Designing a nanobody against a putative Sphingobacterium acetyltransferase

The chemical problem at this site was to cover exposed aromatic and aliphatic side chains while accommodating the charged groups right beside them. The target, a putative acetyltransferase from Sphingobacterium, presented hydrophobic residues on its strands, a helix bearing both a glutamate and an arginine, and a greasy C-terminal tail. All structures and binding effects described here were computed, and none was measured.

The target sequence was: MEKITFRFGTLHDIVSLQELFVGTIKSICIQDYSAEQVAVWSSGSENMQRWTQVLTEQYVLIAVLNNSIVGFCTLAEGRYIDLFFVHKDYQGQKIASQLYQYIEAEARRQNTDRLTADVSKTAKPFFIKMGFTTVKEQEVILKDVAFINYKMVKAITPNQNSACFGL

The starting nanobody was: QVQLQESGGGLVQPGGSLRLSCIASGRTEGIIIMGWFRQVPGKERTFVSGIDIFSKRTYYVNSVKGRFTISRDRAKNTVYLQMNSLKPEDTAVYYCAAKLQFDDGPYWGQGTQVTVSS

Here is the predicted structure of the unmutated complex.
């Protein structure tokens, strides 16, 4: 039995990550968002400039099980969790927790003392379980459609003054 | 596996400048930090400068701050070390280093000699 493995994302993964993004939103987020909201949110997969920037500028971590991409997450500037998605067919298998452990370790390595995220209704319970607290509920407008999400934060202890190579 | 190839070393007078380059090739998608160490004969390699691939943050040992600048050309998968106001104590073999997220590390280049002498 193969275990979950992890690697960084590259531009070659862009289509697969977009498919996972859309599939998760359309299958899992419908319990917390309207059909119109799901359609608008999932249409974000069409923004190739954003996806290219994410994959070239952010810490992009991909979880793989049985040669299939089963989840991914991204960290911007060592402090902001931008994207966090687990495949619809692999929920409840600790994939999210393992992805988060890597994200937090990377933030600490980058000398970050506070993680932040703008968290969907669907993902909020997971972030609470990981130790985030809600700063505020907020309304976000995408293509004239309003969404409720949550600005959440977690204090963390950065790695000490160790060299950036950790030697 | 990752291969690192340095260039740009040489002989220069005190107060002079050199620019070192390091090209990364192979399985470079796992690199999280690139940078430079230097080694004087009979001593261990010591950290000079580093750049975090994702945060773009730069790091310098105190003795080179204000004189050395690390930068990255993502399109060429290359990291540079601009060394200005060179001093005799900067004389060393300079090694490019890369740290990968999922491998023990770091990976090293073959080194390039920098000699600062009148």
């Amino acid at each position: 039995m193969e275990k979950i493995t992890f690697r960084f994302g590259t531009l070659h993964d862009i289509v697969s990550l977009q498919e996972l993004f859309v599939g998760t939103i359309k299958s899992i987020c419908i319990q917390d968002y309207s059909a119109e909201q799901v359609a608008v949110w999932s249409s974000g997969s069409e923004n190739m400039q954003r996806w290219t920037q994410v994959l070239t500028e952010q810490y992009v971590l991909i979880a793989v099980l049985n040669n299939s991409i089963v989840g991914f997450c991204t960290l911007a500037e060592g402090r902001y969790i931008d994207l966090f998605f687990v495949h619809k067919d692999y929920q409840g298998q600790k994939i999210a927790s393992q992805l988060y452990q890597y994200i937090e370790a990377e933030a600490r390595r980058q000398n970050t003392d506070r993680l932040t995220a703008d968290v969907s209704k669907t993902a909020k319970p997971f972030f609470i379980k990981m130790g985030f607290t809600t700063v505020k509920e907020q309304e976000v407008i995408l293509k004239d459609v309003a969404f409720i999400n949550y600005k959440m934060v977690k204090a963390i202890t950065p790695n000490q003054n160790s060299a950036c190579f950790g030697l | 596996q990752v291969q690192l190839q340095e260039s740009g070393g040489g002989l220069v007078q005190p107060g002079g400048s050199l620019r070192l380059s390091c090209i990364a090739s192979g399985r470079t998608e796992g690199i999280i930090i690139m940078g430079w160490f230097r080694q004087v004969p009979g001593k261990e390699r010591t950290f000079v400068s580093g750049i975090d691939i994702f945060s773009k943050r730069t790091y310098y040992v105190n003795s080179v701050k204000g004189r050395f600048t690390i930068s990255r050309d993502r399109a060429k998968n290359t990291v540079y070390l601009q060394m200005n106001s060179l001093k005799p104590e900067d004389t060393a073999v300079y090694y490019c280093a890369a740290k990968l997220q999922f491998d023990d590390g770091p990976y090293w280049g073959q080194g390039t000699q920098v000699t600062v002498s009148s």

Numbering runs sequentially along each chain and follows no antibody scheme. At the start, binder Phe102 in CDR3 lay against a patch formed by target Phe6, Arg7, Phe8, Leu61 and Tyr102, while binder Ile33, Phe37, Phe47, Ala97 and Lys99 gathered around Phe165 in the target's tail. Each candidate was made from and compared with the best design so far, called the reference.

Candidate 1, Gly30Gln + Asp52Arg, was predicted to be a strongly affinity-reducing change. Binder Gly30 in CDR1 had only grazed target Phe8, while Asp52 in CDR2 had formed a salt bridge with target Arg109, despite lying near Glu106. The variant had no reliable modelled pose. Putting a positive charge beside Arg109 was a plausible cause, though the two substitutions were not separated.

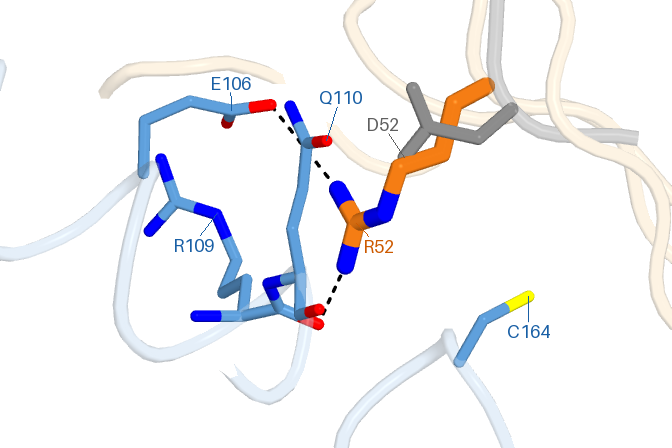
Asp52Arg near target Glu106, Arg109 and Gln110, with the old side chain gray, the new one orange and target residues blue. These views use one predicted model apiece and draw its polar contacts as dashes; the description keeps to bonds found in a majority of the models.

Once Ile33Phe + Arg57Tyr + Phe102Leu was made in candidate 2, the predicted interaction was severely undermined. Binder Ile33 had rested against target Cys164 and Phe165, Arg57 had skimmed Asn111, and Phe102 had covered the aromatic patch. No dependable complex emerged, so crowding at the tail and poorer coverage of the patch remained guesses.

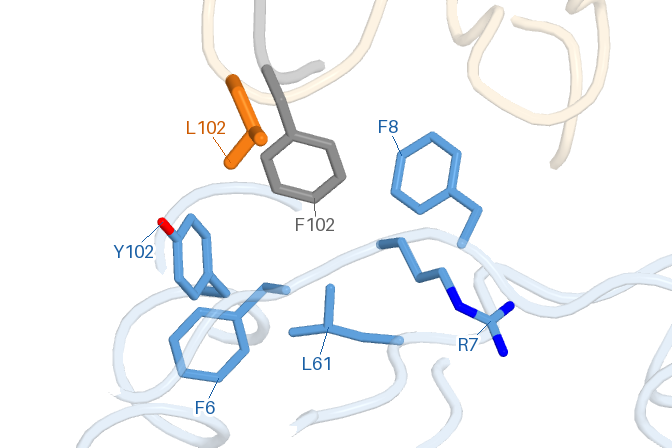
Phe102Leu laid onto the earlier pose, among target Phe6, Phe8, Leu61 and Tyr102.

Between the reference and candidate 3, Gly30Val + Ile32Arg + Phe102Leu, the better predicted binder was the reference by far. Binder Ile32 had touched target Phe8 and Arg109, so an arginine there may have brought like charges together. The variant also lost a flexible glycine and the ring at binder position 102, and it could not be placed with confidence.

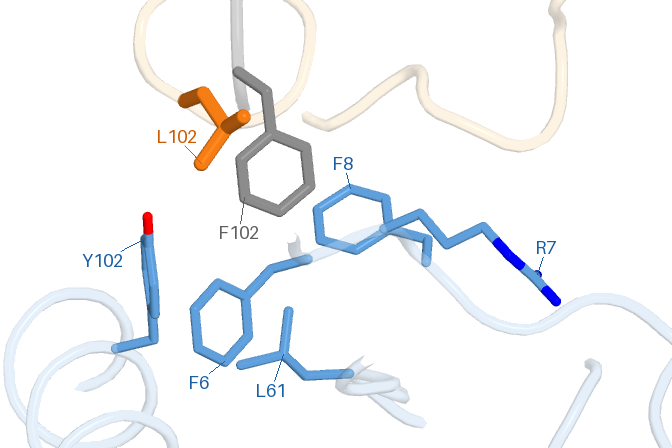
Phe102Leu superimposed on the earlier pose, beside target Phe6, Arg7, Phe8 and Tyr102.

Candidate 4, Glu29Asp + Asp52Phe + Lys99Ser, came out as a large loss in predicted affinity. Binder Glu29 had hardly reached target Phe8, but Asp52 had paired with Arg109, and Lys99 had lain along Phe165 and hydrogen-bonded to its backbone. Phenylalanine cannot form a salt bridge and serine lacks lysine's reach, which might explain why no convincing pose was found.

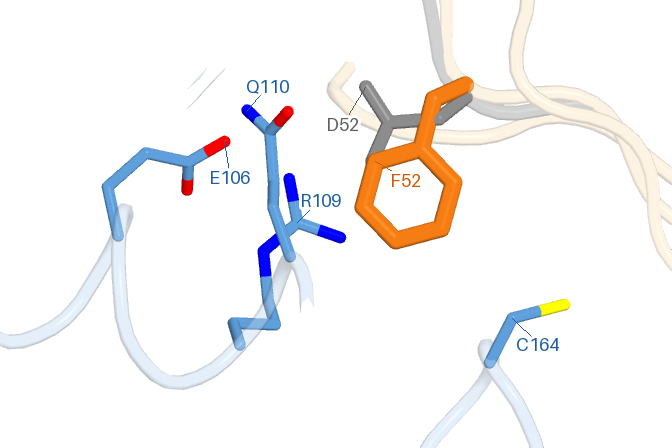
Asp52Phe laid onto the earlier pose, near target Glu106, Arg109 and Cys164.

With Gly30Asp + Lys56Arg + Gln101Leu in candidate 5, the modelled interaction was greatly weakened. Binder Gln101 had contacted target Phe8 and hydrogen-bonded to target Tyr59, whereas Gly30 had made marginal contact and Lys56 nothing consistent. Without a trustworthy structure for the variant, the contacts did not identify the cause.

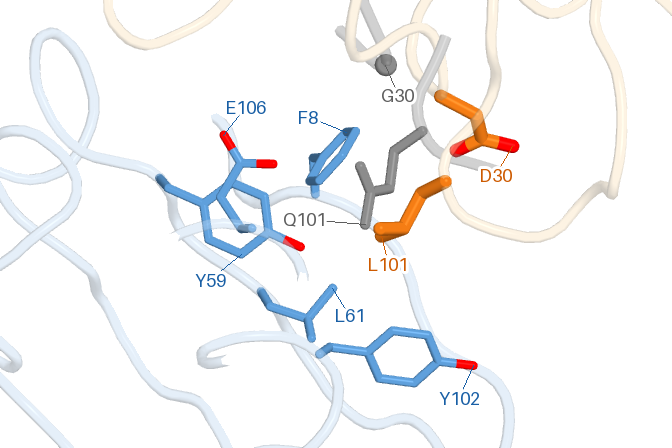
Gln101Leu and Gly30Asp with target Phe8, Tyr59, Leu61 and Tyr102.

Of the reference and candidate 6, Glu29Asp + Gly30Gln, the better predicted binder was the candidate. Both CDR1 positions had previously just brushed target Phe8. Now binder Asp29 lay against target Arg7 and made a backbone-to-backbone hydrogen bond with Phe8, while Gln30 hydrogen-bonded to the backbone of Phe6. The loop appeared to have found exposed polar groups along the target strand. Both substitutions were carried forward in the new reference.

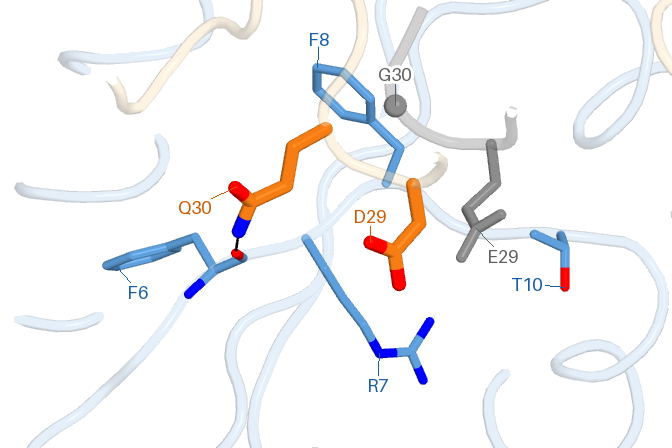
Glu29Asp and Gly30Gln alongside target Phe6, Arg7 and Phe8.

Candidate 7, Ile32Leu + Gln101Leu, was predicted to be roughly affinity-neutral. Binder Leu32 kept the contacts with target Phe8 and Arg109. Leu101 gave up the hydrogen bond to target Tyr59 and settled among Phe6, Phe8 and Tyr102, while binder Phe102 lost touch with target Phe8 and Leu61. The two hydrophobic neighbours may have competed for one patch. The reference was retained.

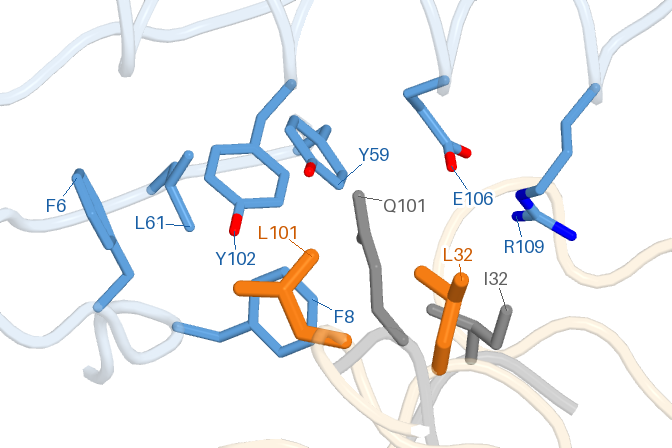
Gln101Leu and Ile32Leu with target Phe6, Phe8, Tyr102 and Arg109.

Once Ile32Leu + Asp52Arg was made in candidate 8, the predicted interaction was undermined. Binder Leu32 touched target Arg109 but no longer Phe8, and Arg52 lay against Arg109, replacing a salt bridge with neighbouring positive charges. Binder Gln101 gained a hydrogen bond to Arg109 but lost its packing against target Tyr59. Repulsion in this arrangement probably contributed to the loss.

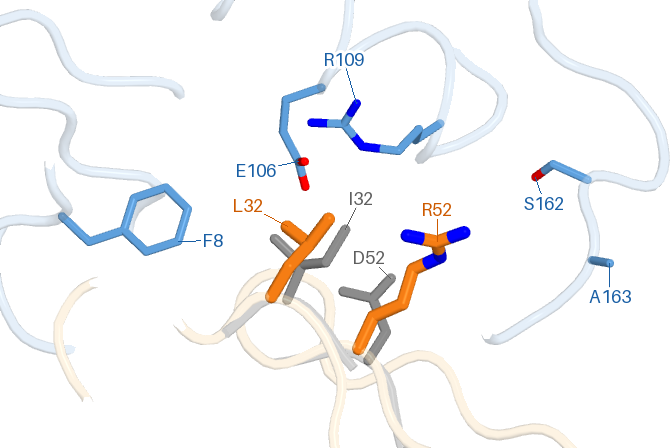
Ile32Leu and Asp52Arg near target Phe8, Glu106 and Arg109.

Between the reference and candidate 9, Ile32Leu + Ser55Gly, the reference was expected to bind far better. Binder Ser55 had rested on target Gln110, and the variant had no reliable pose. Since Leu32 had been compatible with a defined complex in candidates 7 and 8, suspicion fell on the glycine, which removes a side chain and could loosen CDR2.

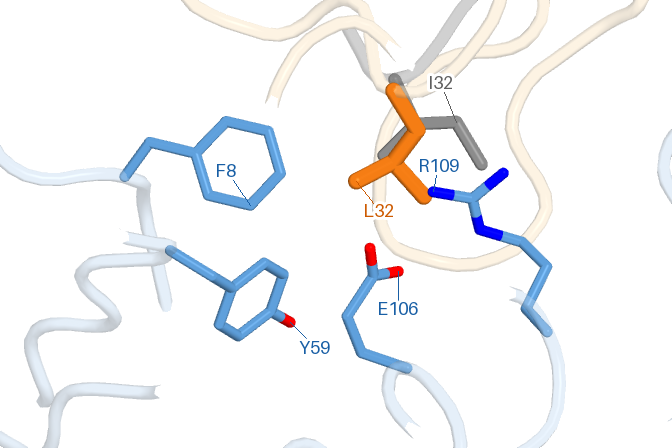
Ile32Leu with target Phe8, Tyr59 and Arg109.

Candidate 10, Phe54Tyr + Gln101Thr, left computed affinity about the same. Binder Tyr54 kept target Phe8 but exchanged Tyr59 for Thr56, Glu57 and Gln58. Thr101 still touched target Phe8 and Tyr59, without the hydrogen bond. Some packing appeared elsewhere, but binder Asp29 and Gln30 lost their hold on the strand. Gains and losses apparently cancelled, and neither substitution was kept.

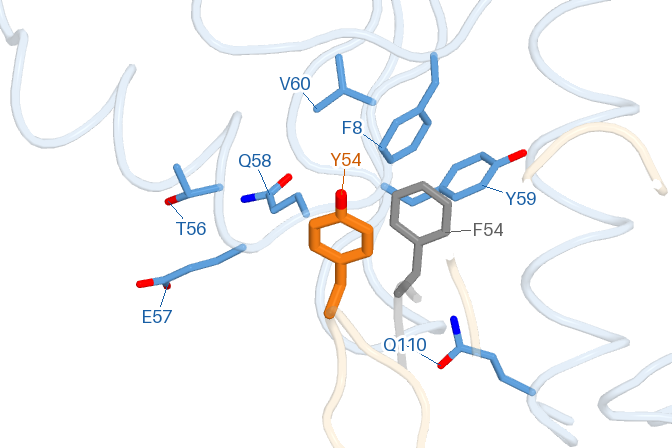
Phe54Tyr beside target Phe8, Thr56, Glu57, Gln58 and Tyr59.

With Tyr59Arg + Gln101Asn + Phe102Met in candidate 11, the modelled interaction was weakened. Binder Arg59 still touched target Cys164, and Asn101 preserved the hydrogen bond to target Tyr59. Met102, however, reached only target Tyr102, where phenylalanine had also covered Phe6, Phe8 and Leu61. Leaving part of that patch uncovered was the likeliest cost.

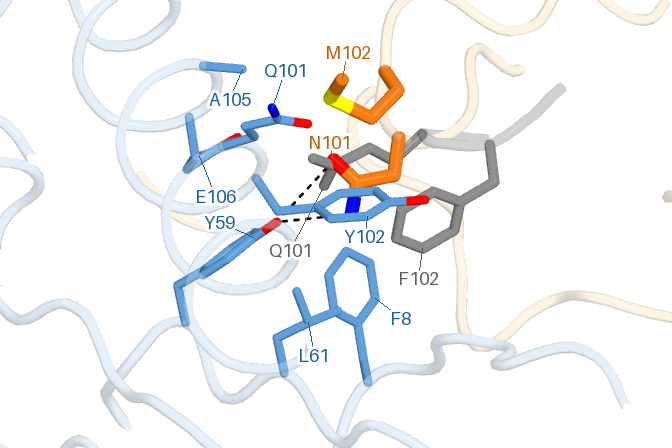
Gln101Asn and Phe102Met among target Phe8, Tyr59, Leu61 and Tyr102.

Of the reference and candidate 12, Arg27Phe + Asp29Ser + Ile33Val, the reference was much the better predicted binder. Binder Val33 maintained the contacts with target Cys164 and Phe165. Phe27 lost arginine's faint contact with the strand, Ser29 no longer held target Arg7 or Phe8, and Gln30 lost its bond to Phe6. New hydrogen bonds from binder Ser55 and Lys99 did not compensate. Release of the strand probably mattered, although candidate 10 had absorbed a similar loss.

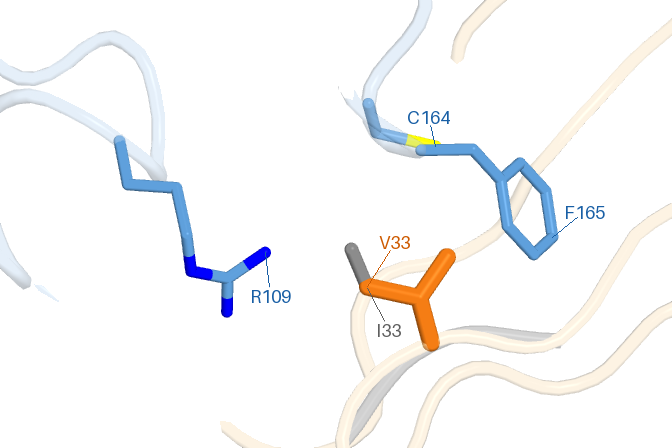
Ile33Val near target Arg109, Cys164 and Phe165, with the old binder laid onto the new pose.

Candidate 13, Phe54Tyr + Tyr59Phe + Ala97Glu, was a sharply affinity-reducing change in the predictions. No dependable pose was obtained. Binder Tyr54 had been tolerated in candidate 10, and Tyr59Phe removed only a hydroxyl from a residue touching target Cys164. Binder Ala97 had sat against target Phe165, so a larger, charged side chain beside that ring was the leading suspect.

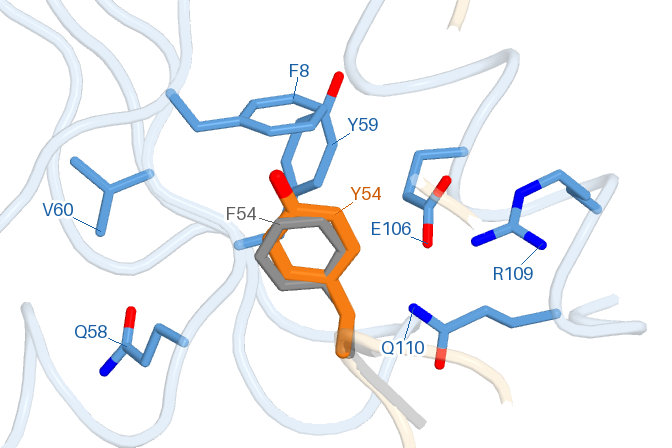
Phe54Tyr laid onto the earlier pose, near target Phe8, Gln58 and Tyr59.

Once Phe54Ile + Tyr59Phe + Phe102Val was made in candidate 14, the predicted interaction was badly undermined. Binder Phe54 had covered target Phe8 and Tyr59, and Phe102 the adjoining patch. Swapping both rings for smaller branched side chains, with nothing added to fill the space, may have removed too much packing, but there was no reliable structure to confirm it.

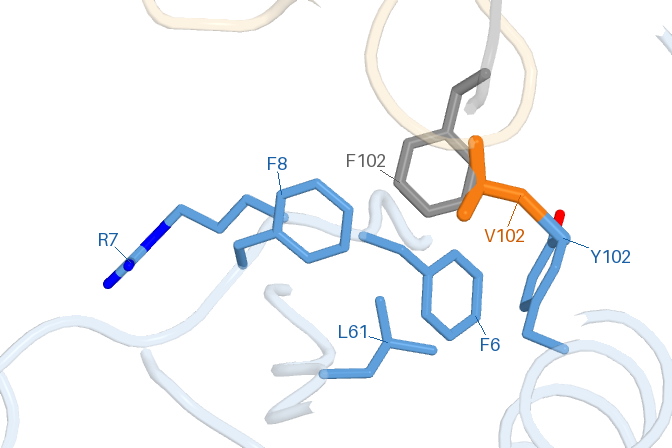
Phe102Val with target Phe6, Phe8, Leu61 and Tyr102.

Between the reference and candidate 15, Ile33Ala + Gln101Leu + Phe102Asp, the better predicted binder was the candidate. Binder Leu101 covered target Phe6, Phe8 and Tyr102, while Asp102 gave up phenylalanine's broad packing and hydrogen-bonded to target Tyr102. Compared with candidate 7, this suggested a division of labour between one hydrophobic residue and one polar partner. Binder Ala33 kept target Cys164 but lost Phe165, and Asp52 no longer lay close to the like charge of Glu106. No substitution could be credited alone, and all three entered the new reference.

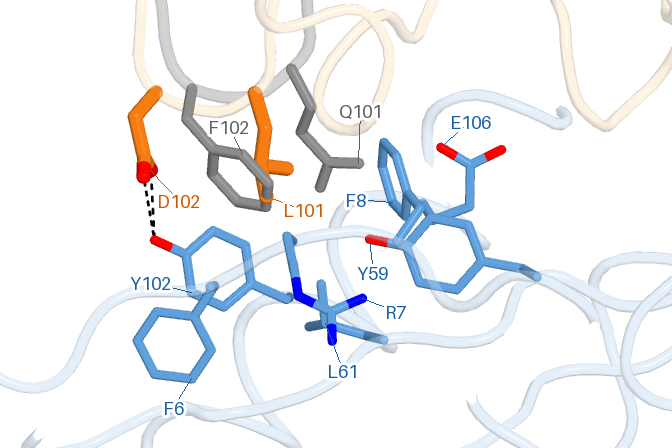
Gln101Leu and Phe102Asp among target Phe6, Phe8, Tyr59 and Tyr102.

Candidate 16, Ile32Val + Asp102Asn, was predicted to reduce affinity. Binder Val32 kept target Phe8 and added Arg109, and Leu101 gained Leu61. Asn102 still touched target Tyr102 but made no hydrogen bond. A neutral amide generally accepts a bond from tyrosine less strongly than a carboxylate does, which could explain the result, although the valine may also have contributed.

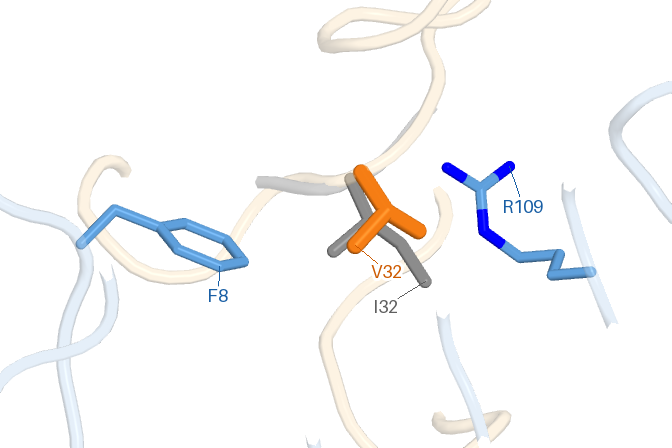
Ile32Val beside target Phe8 and Arg109.

With Asp29Thr + Gly35Pro + Phe54Val in candidate 17, the modelled interaction was drastically weakened. Binder Asp29 had held the target strand, Phe54 had covered target Phe8 and Tyr59, and Gly35 had lain at the fringe of Phe165. The variant could not be placed reliably. Besides disturbing those contacts, it carried a proline that might have distorted the nanobody's own strand.

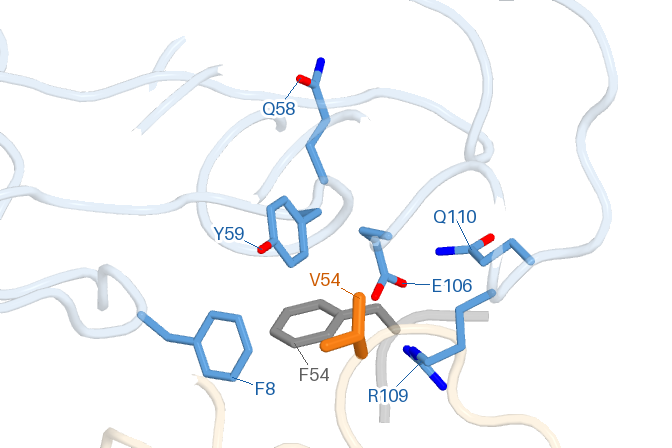
Phe54Val with target Phe8, Gln58 and Tyr59.

Of the reference and candidate 18, Ile32Leu + Asp52Arg, the candidate was expected to bind better. Binder Leu32 kept target Phe8 and added Leu167. Arg52 surrendered the salt bridge but hydrogen-bonded to the backbones of target Arg109, Ala163 and Cys164, while lying against Cys164 and Leu167. The same pair had lost in candidate 8, so its value depended on the substitutions from candidate 15. Perhaps the smaller Ala33 left room for arginine to meet the tail's carbonyl groups and avoid the charge of Arg109. Both substitutions were kept.

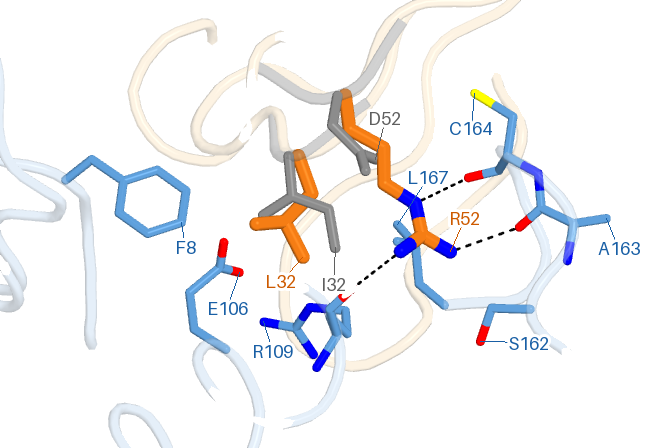
Asp52Arg and Ile32Leu with target Phe8, Arg109, Ala163, Cys164 and Leu167.

Candidate 18 was the best design overall and was predicted to bind far better than the start. It carried Glu29Asp + Gly30Gln + Ile32Leu + Ile33Ala + Asp52Arg + Gln101Leu + Phe102Asp.

Its sequence was: QVQLQESGGGLVQPGGSLRLSCIASGRTDQILAMGWFRQVPGKERTFVSGIRIFSKRTYYVNSVKGRFTISRDRAKNTVYLQMNSLKPEDTAVYYCAAKLLDDDGPYWGQGTQVTVSS

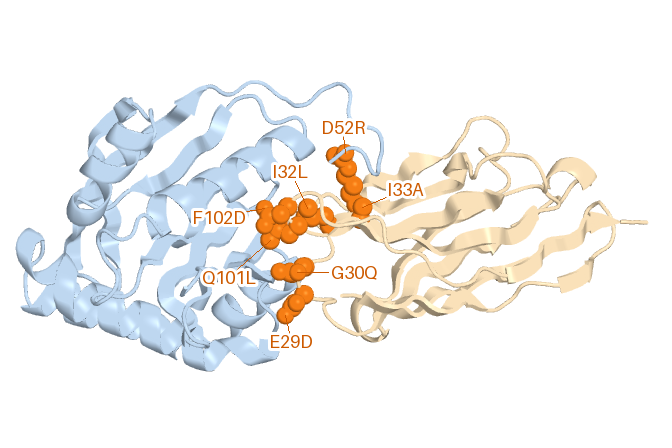
The whole final complex, with the target pale blue, the binder pale orange and side chains that differ from the start as orange spheres.

The predictions favored a binder that engaged the target's first strand, aromatic patch and tail together. Along the strand, they favored binder Asp29 and Gln30, hydrogen-bonding to the target backbone. Over the patch, they favored hydrophobic cover from Leu32, Leu101 and an aromatic ring at position 54, with a carboxylate at binder position 102 facing target Tyr102. At the tail, binder Phe37, Phe47, the small Ala97 and the long Lys99 surrounded target Phe165, while binder Tyr59 rested on Cys164. Arg52 linked the target's helix and tail through their backbones, but was favored only in the company of Leu32, Ala33, Leu101 and Asp102.

Because substitutions always came in groups, the warnings were inferences. The predictions disfavored designs that removed binder Phe102 without supplying other hydrophobic cover, or that set a positive charge against the side chain of target Arg109. They also went against combinations containing glutamate at binder position 97, serine at 99, glycine at 55 or proline at 35.